# Designing a helical minibinder for the enterocin A immunity protein

The enterocin A immunity protein poses a mixed chemical problem. Its helices display nonpolar side chains beside closely interspersed acids and bases, so a binder must cover greasy surface while negotiating charges of both signs.

The target sequence is: MSEEKKEIVESLVALKDSLSKIEYVDRQEIQKLIDDTIIEIQDARCEGIKISVALSKVIEKMNRSLAFNGLKLDRQTSLIWDHLKDLYDKSKRSERTAVSILKGLWGMNS

The starting minibinder, 77 residues long, is: NLVERAKAVIATGSPEDKIKILEEMLKEARRLERLLENPGSLSEEEYEEIEEELSDLREVFAEGIEAGFEQAARELQ

Here is the predicted structure of the unmutated complex.
Amino acid sequence: MSEEKKEIVESLVALKDSLSKIEYVDRQEIQKLIDDTIIEIQDARCEGIKISVALSKVIEKMNRSLAFNGLKLDRQTSLIWDHLKDLYDKSKRSERTAVSILKGLWGMNS
Amino acid sequence: NLVERAKAVIATGSPEDKIKILEEMLKEARRLERLLENPGSLSEEEYEEIEEELSDLREVFAEGIEAGFEQAARELQ
Repeated sequence: MSEEKKEIVESLVALKDSLSKIEYVDRQEIQKLIDDTIIEIQDARCEGIKISVALSKVIEKMNRSLAFNGLKLDRQTSLIWDHLKDLYDKSKRSERTAVSILKGLWGMNS
Repeated sequence: NLVERAKAVIATGSPEDKIKILEEMLKEARRLERLLENPGSLSEEEYEEIEEELSDLREVFAEGIEAGFEQAARELQ
């Protein structure tokens, strides 16, 4: 498993564990999504842009919960969440890279 | 609708058209992501609509990239 995937899985586990200490009505729904996402990312076929696609589901659920459903993070969970968002932003670079590679294969680099 | 146009271009378009639509899809995805990062101006319904569009766009984008690599691999034979 790549170092990127290891770091992402570690961050997801940390987020799930820190959420267990937070009072929130839909906590278990987020934790289940995290578990499902860890499984998806650990699959050897999950490479490249599939990593950011899998992660986006957790990111969007957290964003919606924070904005509209009353989720509040303590300091520890906020730090873990910020780190996961940074990993997500880095994983999205694969999208631009894939287009660039394809352009190169078709001779369109200018 | 960008998602529907993208599906058509990915299925039948030239390499130039495919690259153009893939780049257009990335631009739109980034625009939608920025809206979701600043939800204070959005109702929950608007947020969900944007999330759904972004999800569809990412799915079609991933399909387009995969199909593009498969086509390129066939052309190298």

All structures and outcomes here are model predictions, and none has been tested experimentally. Each variant is compared with the working design, the best so far, and replacements are always in the binder.

## Around the target's C-terminal tryptophan

The first variant has lysine in place of Pro15 and isoleucine in place of Leu42, and the model says the interface is about as strong as before. Either residue at 15 rests against target Trp106, and either at 42 only grazes target Phe68. Binder Glu75 loses its hydrogen bond to that tryptophan. The starting design stays.

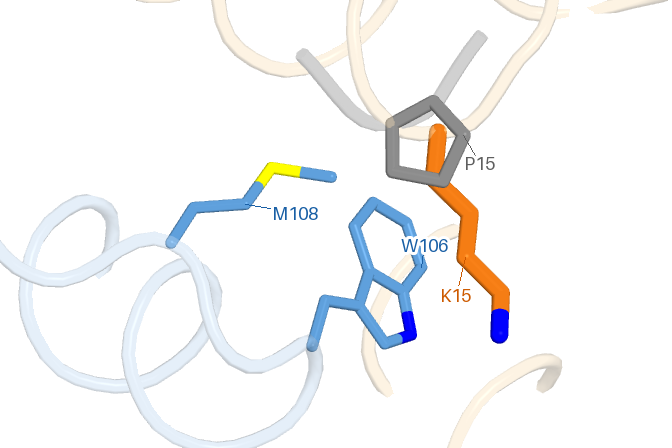
Lysine in place of Pro15 near target Trp106 and Met108, with the old side chain gray, the new one orange and target residues blue. Here and below, any dashes link polar atoms that lie close in one sampled model; some don't hold up in repeat predictions, and the text doesn't count them.

Aspartate in place of Ile19, with valine in place of Gly68, appears to impair predicted binding severely. Ile19 normally nestles among target Leu102, Lys103, Trp106 and Met108, but this variant cannot be placed reliably. Burying a charge or crowding the glycine's space could be responsible.

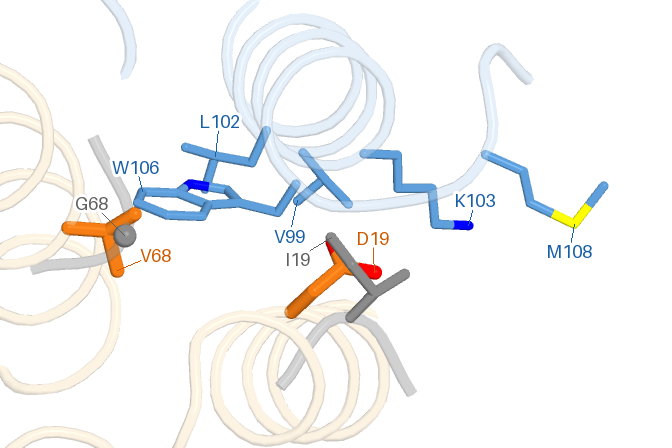
Aspartate in place of Ile19 and valine in place of Gly68, with target Leu102, Lys103 and Trp106.

## The charged stretches of the target helices

On this prediction, isoleucine in place of Ala29 and arginine in place of Glu51 would make binding stronger. Position 29 has no consistent partner before or after. Glu51 pairs with target Arg64 but lies beside target Glu60, whereas Arg51 rests against that acid, plausibly relieving repulsion. Binder Glu44 takes up a salt bridge to target Arg64, and binder Tyr47 gains a hydrogen bond to the target backbone. Both replacements enter the working design.

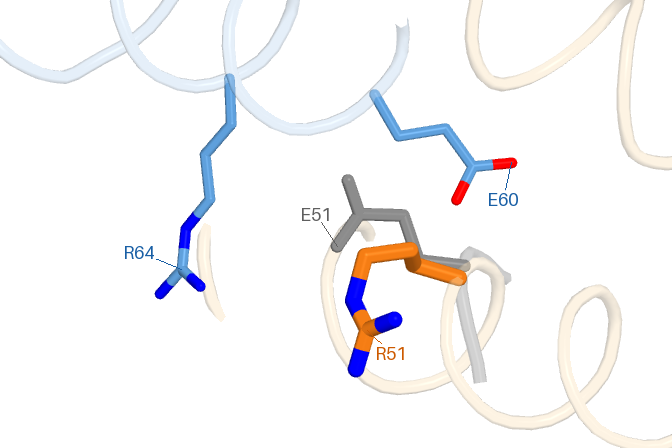
Arginine in place of Glu51, with target Glu60 and Arg64.

With lysine in place of Leu26, modelled binding moves sharply downward. Leucine lies against target Glu95 and Arg96, while lysine keeps only Arg96. Binder Arg30 also loses its salt bridge to target Glu95 and its hydrogen bond to the backbone of target Lys92. Charged residues have nonpolar stems, which leucine may cover better.

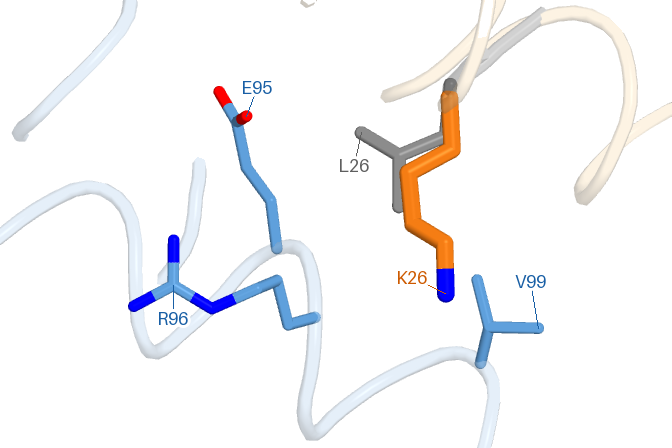
Lysine in place of Leu26, with target Glu95, Arg96 and Val99.

The model says isoleucine in place of Glu23, together with lysine in place of Leu26, greatly weakens the interface. Lys26 now forms a salt bridge with target Glu95, but binder Arg30 loses its own, and position 23 gives up its bridge to target Lys103. A new ion pair need not be a net gain.

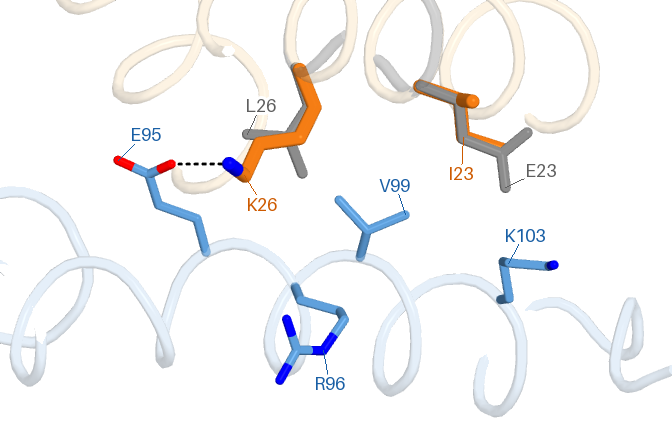
Lysine in place of Leu26 and isoleucine in place of Glu23, with target Glu95, Arg96 and Lys103.

Phenylalanine in place of Ile19 and asparagine in place of Arg30 appear to reduce predicted binding greatly. The ring trades target Leu102 for Val99, and the short asparagine loses arginine's hold on target Lys92 and Glu95. Binder Glu23 also parts from target Lys103. Either replacement could account for the damage.

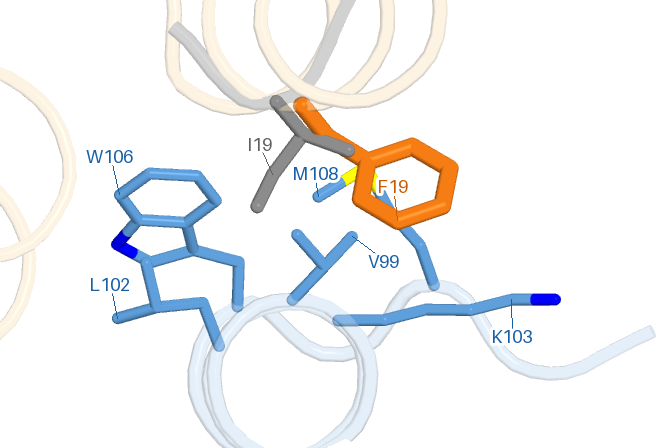
Phenylalanine in place of Ile19, with target Val99, Leu102 and Trp106.

## Beside target Arg64 and Phe68

Arginine in place of Glu44 would, on this prediction, make binding weaker. It still touches target Phe68 and adds a hydrogen bond to that residue's backbone, but the salt bridge to target Arg64 disappears, as does binder Tyr47's bond to the target backbone. A positive charge may be unwelcome so near the target's arginine.

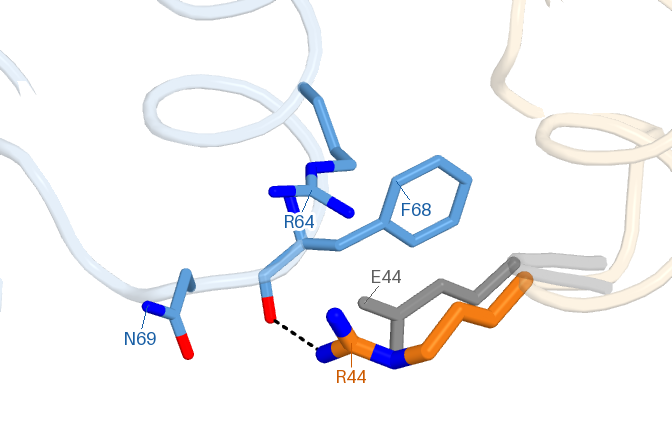
Arginine in place of Glu44, with target Arg64, Phe68 and Asn69.

Per the model, binding moves upward with phenylalanine in place of Tyr47. Removing the hydroxyl sacrifices the hydrogen bond to the backbone of target Glu60, yet the ring keeps target Arg64 and Phe68 and adds Asn63. Perhaps it settles better without a polar group that must shed water. Phe47 joins the working design.

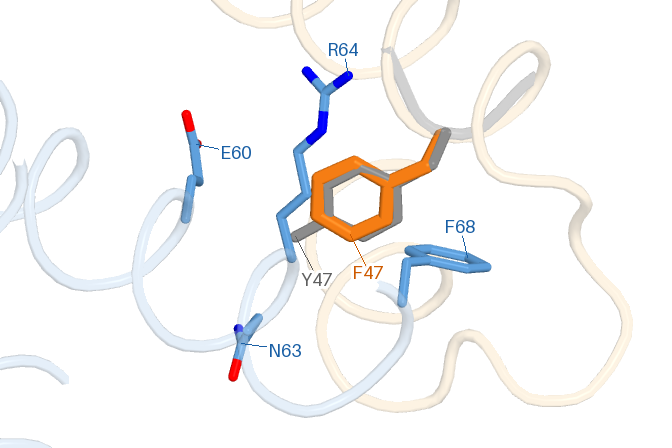
Phenylalanine in place of Tyr47, with target Glu60, Asn63, Arg64 and Phe68.

The model says valine in place of Glu44 leaves interface strength essentially intact. Valine keeps contact with target Phe68 and gives up the bridge to target Arg64. That bridge therefore seems dispensable, suggesting that arginine's penalty here comes from its charge or bulk. Glu44 stays.

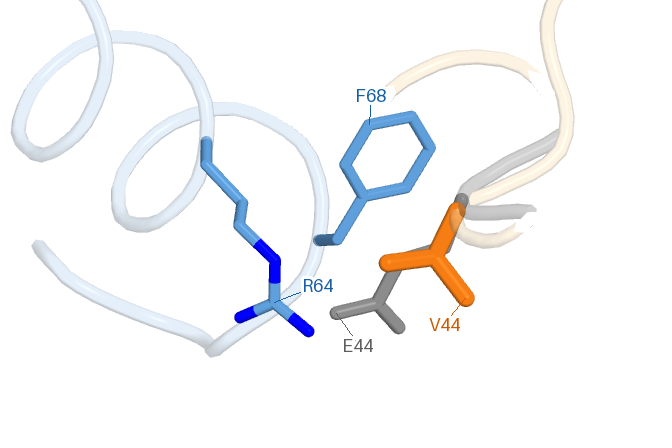
Valine in place of Glu44, with target Arg64 and Phe68.

Phenylalanine in place of Lys18, with glutamate in place of Arg51, appears to impair computed binding. Phe18 adds target Leu102 to its contact with Trp106. Glu51 recovers the bridge to target Arg64 but again sits beside target Glu60, making repulsion a plausible cause, though the pairing leaves this open.

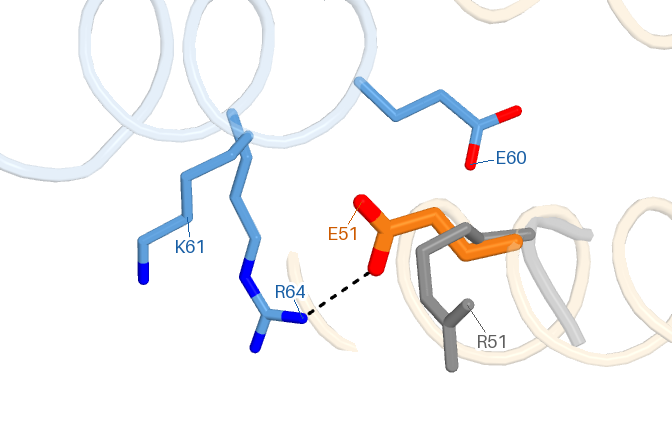
Glutamate in place of Arg51, with target Glu60, Lys61 and Arg64.

## Along the binder's third helix

On this prediction, glutamine in place of Glu23 and asparagine in place of Phe61 would make binding much weaker. Phe61 spans target Ile49, Glu95 and Val99, none of which the small, polar asparagine holds. Gln23 loses the salt bridge to target Lys103, so lost packing and lost charge pairing cannot be separated.

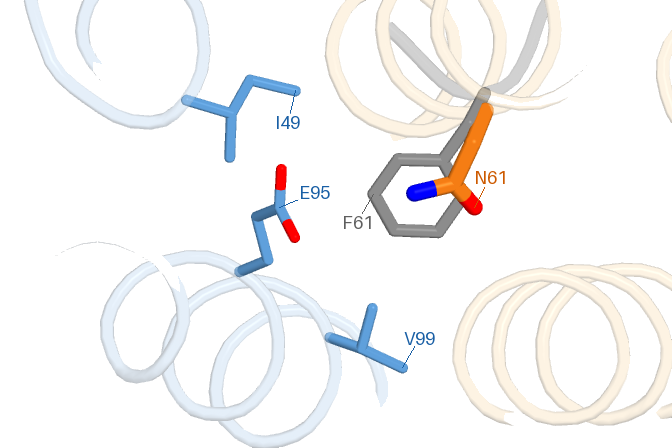
Asparagine in place of Phe61, with target Ile49, Glu95 and Val99.

Modelled binding falls steeply with asparagine in place of Arg58 and histidine in place of Glu75. Arg58 lies against target Val53, hydrogen-bonds to Ser56 and Tyr88, and pairs with Glu60. Asparagine keeps none of this network, probably for lack of reach and charge. His75 also drops a hydrogen bond to target Trp106.

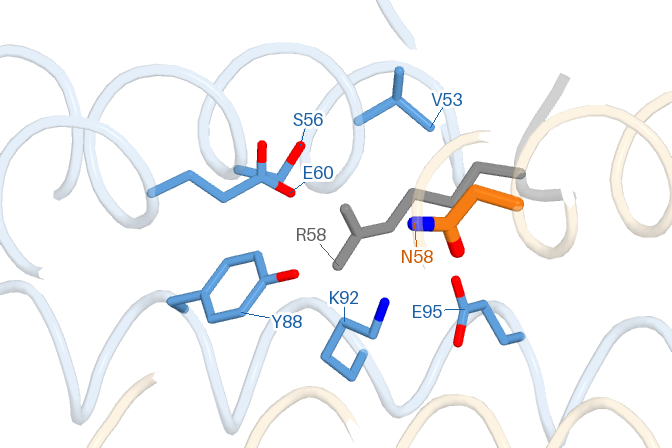
Asparagine in place of Arg58, with target Val53, Ser56, Glu60 and Tyr88.

The model says aspartate in place of Glu52 leaves the interface much as it is. Neither acid engages the target consistently, so shortening the side chain presumably matters little. The replacement is not kept.

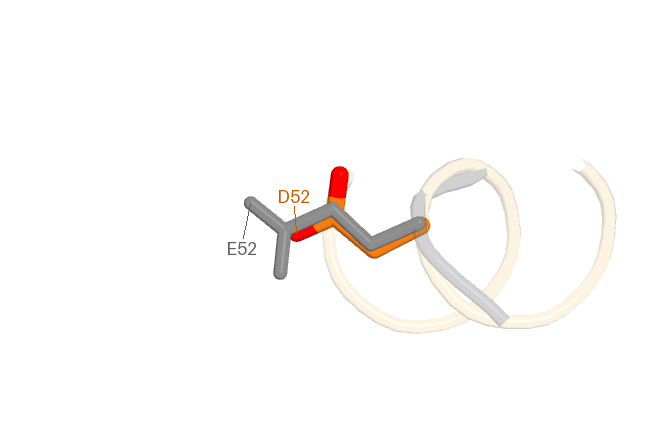
Aspartate in place of Glu52, with no target residue near enough to draw.

Histidine in place of Leu26 and lysine in place of Arg58 appear to weaken predicted binding. His26 hydrogen-bonds to target Glu95, but binder Arg30 loses its links to target Lys92 and Glu95, as it does beside Lys26. Lys58 retains the bond to target Tyr88 but not those to Ser56 and Glu60. Its amine probably cannot serve as many partners as arginine's broad guanidinium group.

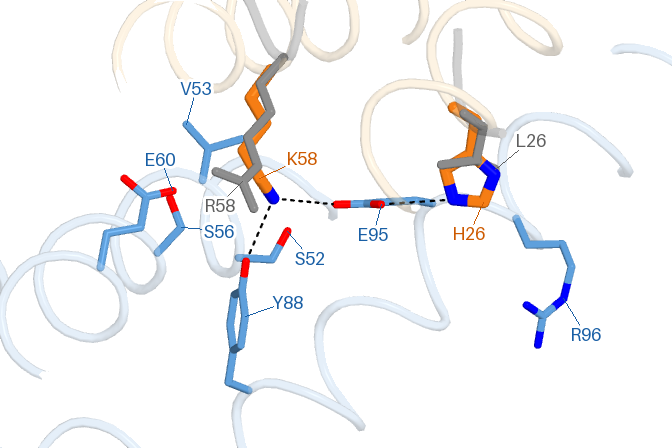
Lysine in place of Arg58 and histidine in place of Leu26, with target Ser56, Glu60, Tyr88 and Glu95.

Lysine in place of Glu44 and glutamate in place of Arg51 would, by this prediction, make binding far weaker. Lys44 keeps target Phe68 but loses Arg64. Glu51 pairs with that arginine while again bringing an acid up to target Glu60. Both replacements may set like charges together.

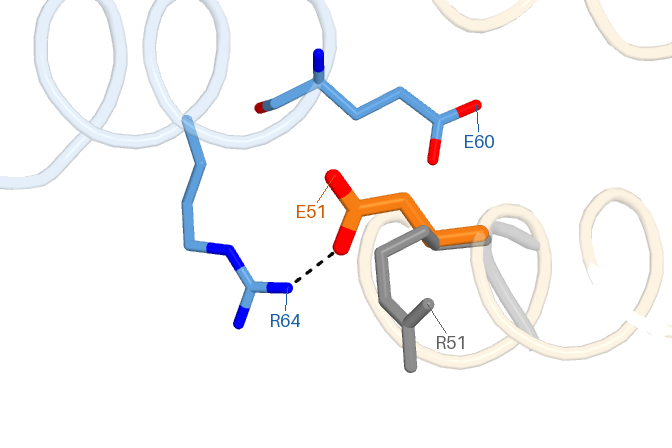
Glutamate in place of Arg51, with target Glu60 and Arg64.

Per the model, binding drops markedly with tyrosine in place of Ile19 and tryptophan in place of Arg58. Tyr19 loses target Leu102 and Met108. Trp58 touches target Ser52, Val53 and Glu95 but makes none of arginine's polar bonds. Added bulk seems a poor substitute for fit.

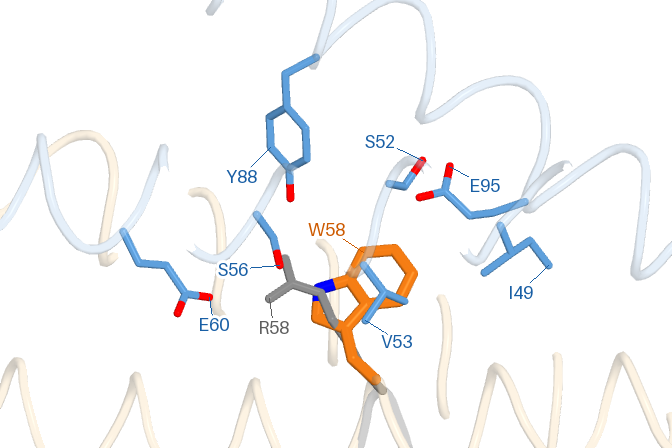
Tryptophan in place of Arg58, with target Ser52, Val53, Glu60 and Glu95.

The model says glutamate in place of Arg51, on its own, greatly weakens the interface. The acid regains its bridge to target Arg64, but repulsion from target Glu60 apparently outweighs it. This isolates the value of Arg51, and hints that Phe18 softens the loss in the earlier pairing.

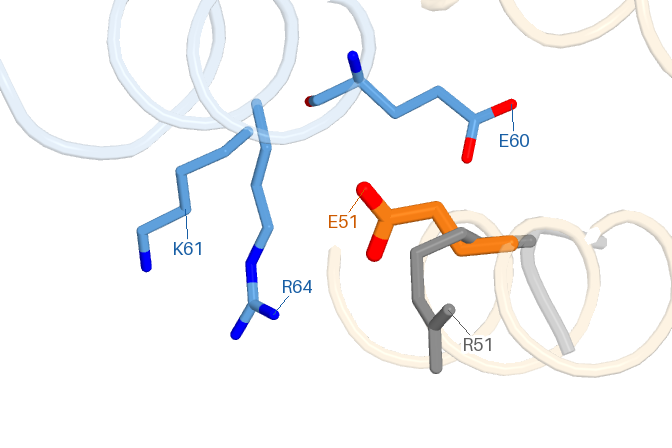
Glutamate in place of Arg51, beside target Glu60, Lys61 and Arg64.

## The flanks of the interface

Lysine in place of Pro15, with valine in place of Ala62, appears to improve predicted binding. Position 15 still meets target Trp106. Valine sits against target Ile49, which alanine only brushes, and binder Glu66 gains a salt bridge to target Lys50. Since the earlier variant with Lys15 shows little change, Val62 is the likelier contributor, though it is never tested alone. Both are carried forward.

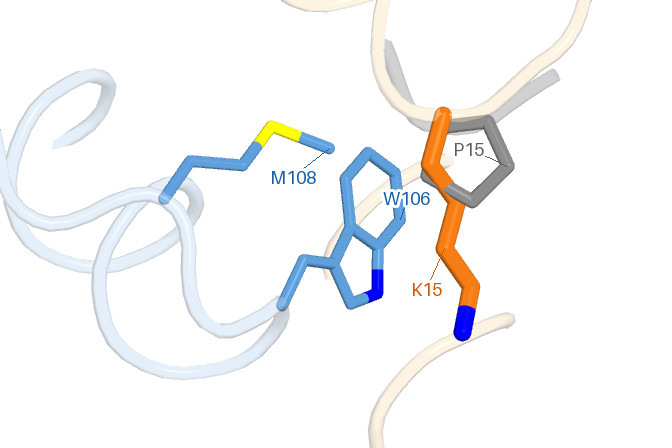
Lysine in place of Pro15, with target Trp106 and Met108.

On this prediction, histidine in place of Leu36 and tryptophan in place of Leu42 would make binding weaker. Position 36 still meets target Glu60, and position 42 still only skims target Phe68. Binder Arg30 loses its packing against target Lys92, but the contacts offer little explanation otherwise.

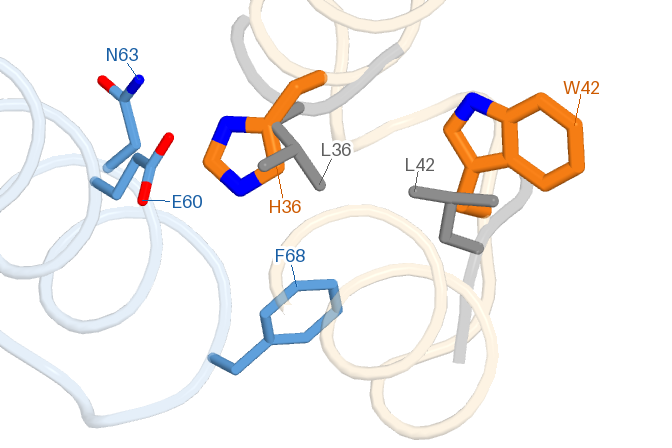
Histidine in place of Leu36 and tryptophan in place of Leu42, with target Glu60, Asn63 and Phe68.

## The whole interface

The best design overall carries Lys15, Ile29, Phe47, Arg51 and Val62, and is predicted to bind far better than the starting design.

Its sequence is: NLVERAKAVIATGSKEDKIKILEEMLKEIRRLERLLENPGSLSEEEFEEIREELSDLREVFVEGIEAGFEQAARELQ

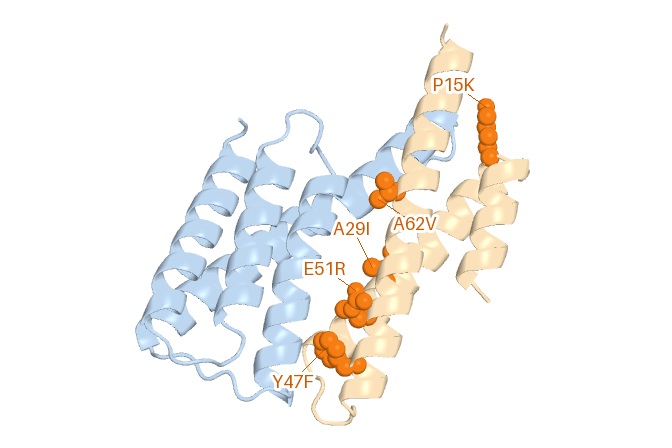
The final complex, with the target pale blue, the binder pale orange and side chains that differ from the start as orange spheres.

The predictions favor a binder with fitted nonpolar side chains: isoleucine at 19 beside target Trp106, leucine at 26 across target Glu95 and Arg96, phenylalanine at 47 against target Arg64 and Phe68, and Phe61 and Val62 over target Ile49. Binder Ile65 and Phe69 extend this surface, though neither is varied.

They also favor long charged side chains in particular places: binder Arg51 and Arg58 around target Glu60, Arg30 toward target Glu95, and Glu23 toward target Lys103. The evidence is cleanest at binder positions 26, 47 and 51, since support for the others comes from paired replacements.

In the binder, the predictions argue against an acid at 51, lysine at 26 and arginine at 44. Less directly, they discourage acidic or aromatic residues at 19, a small polar residue at 61, and giving up arginine's reach at 30 or 58.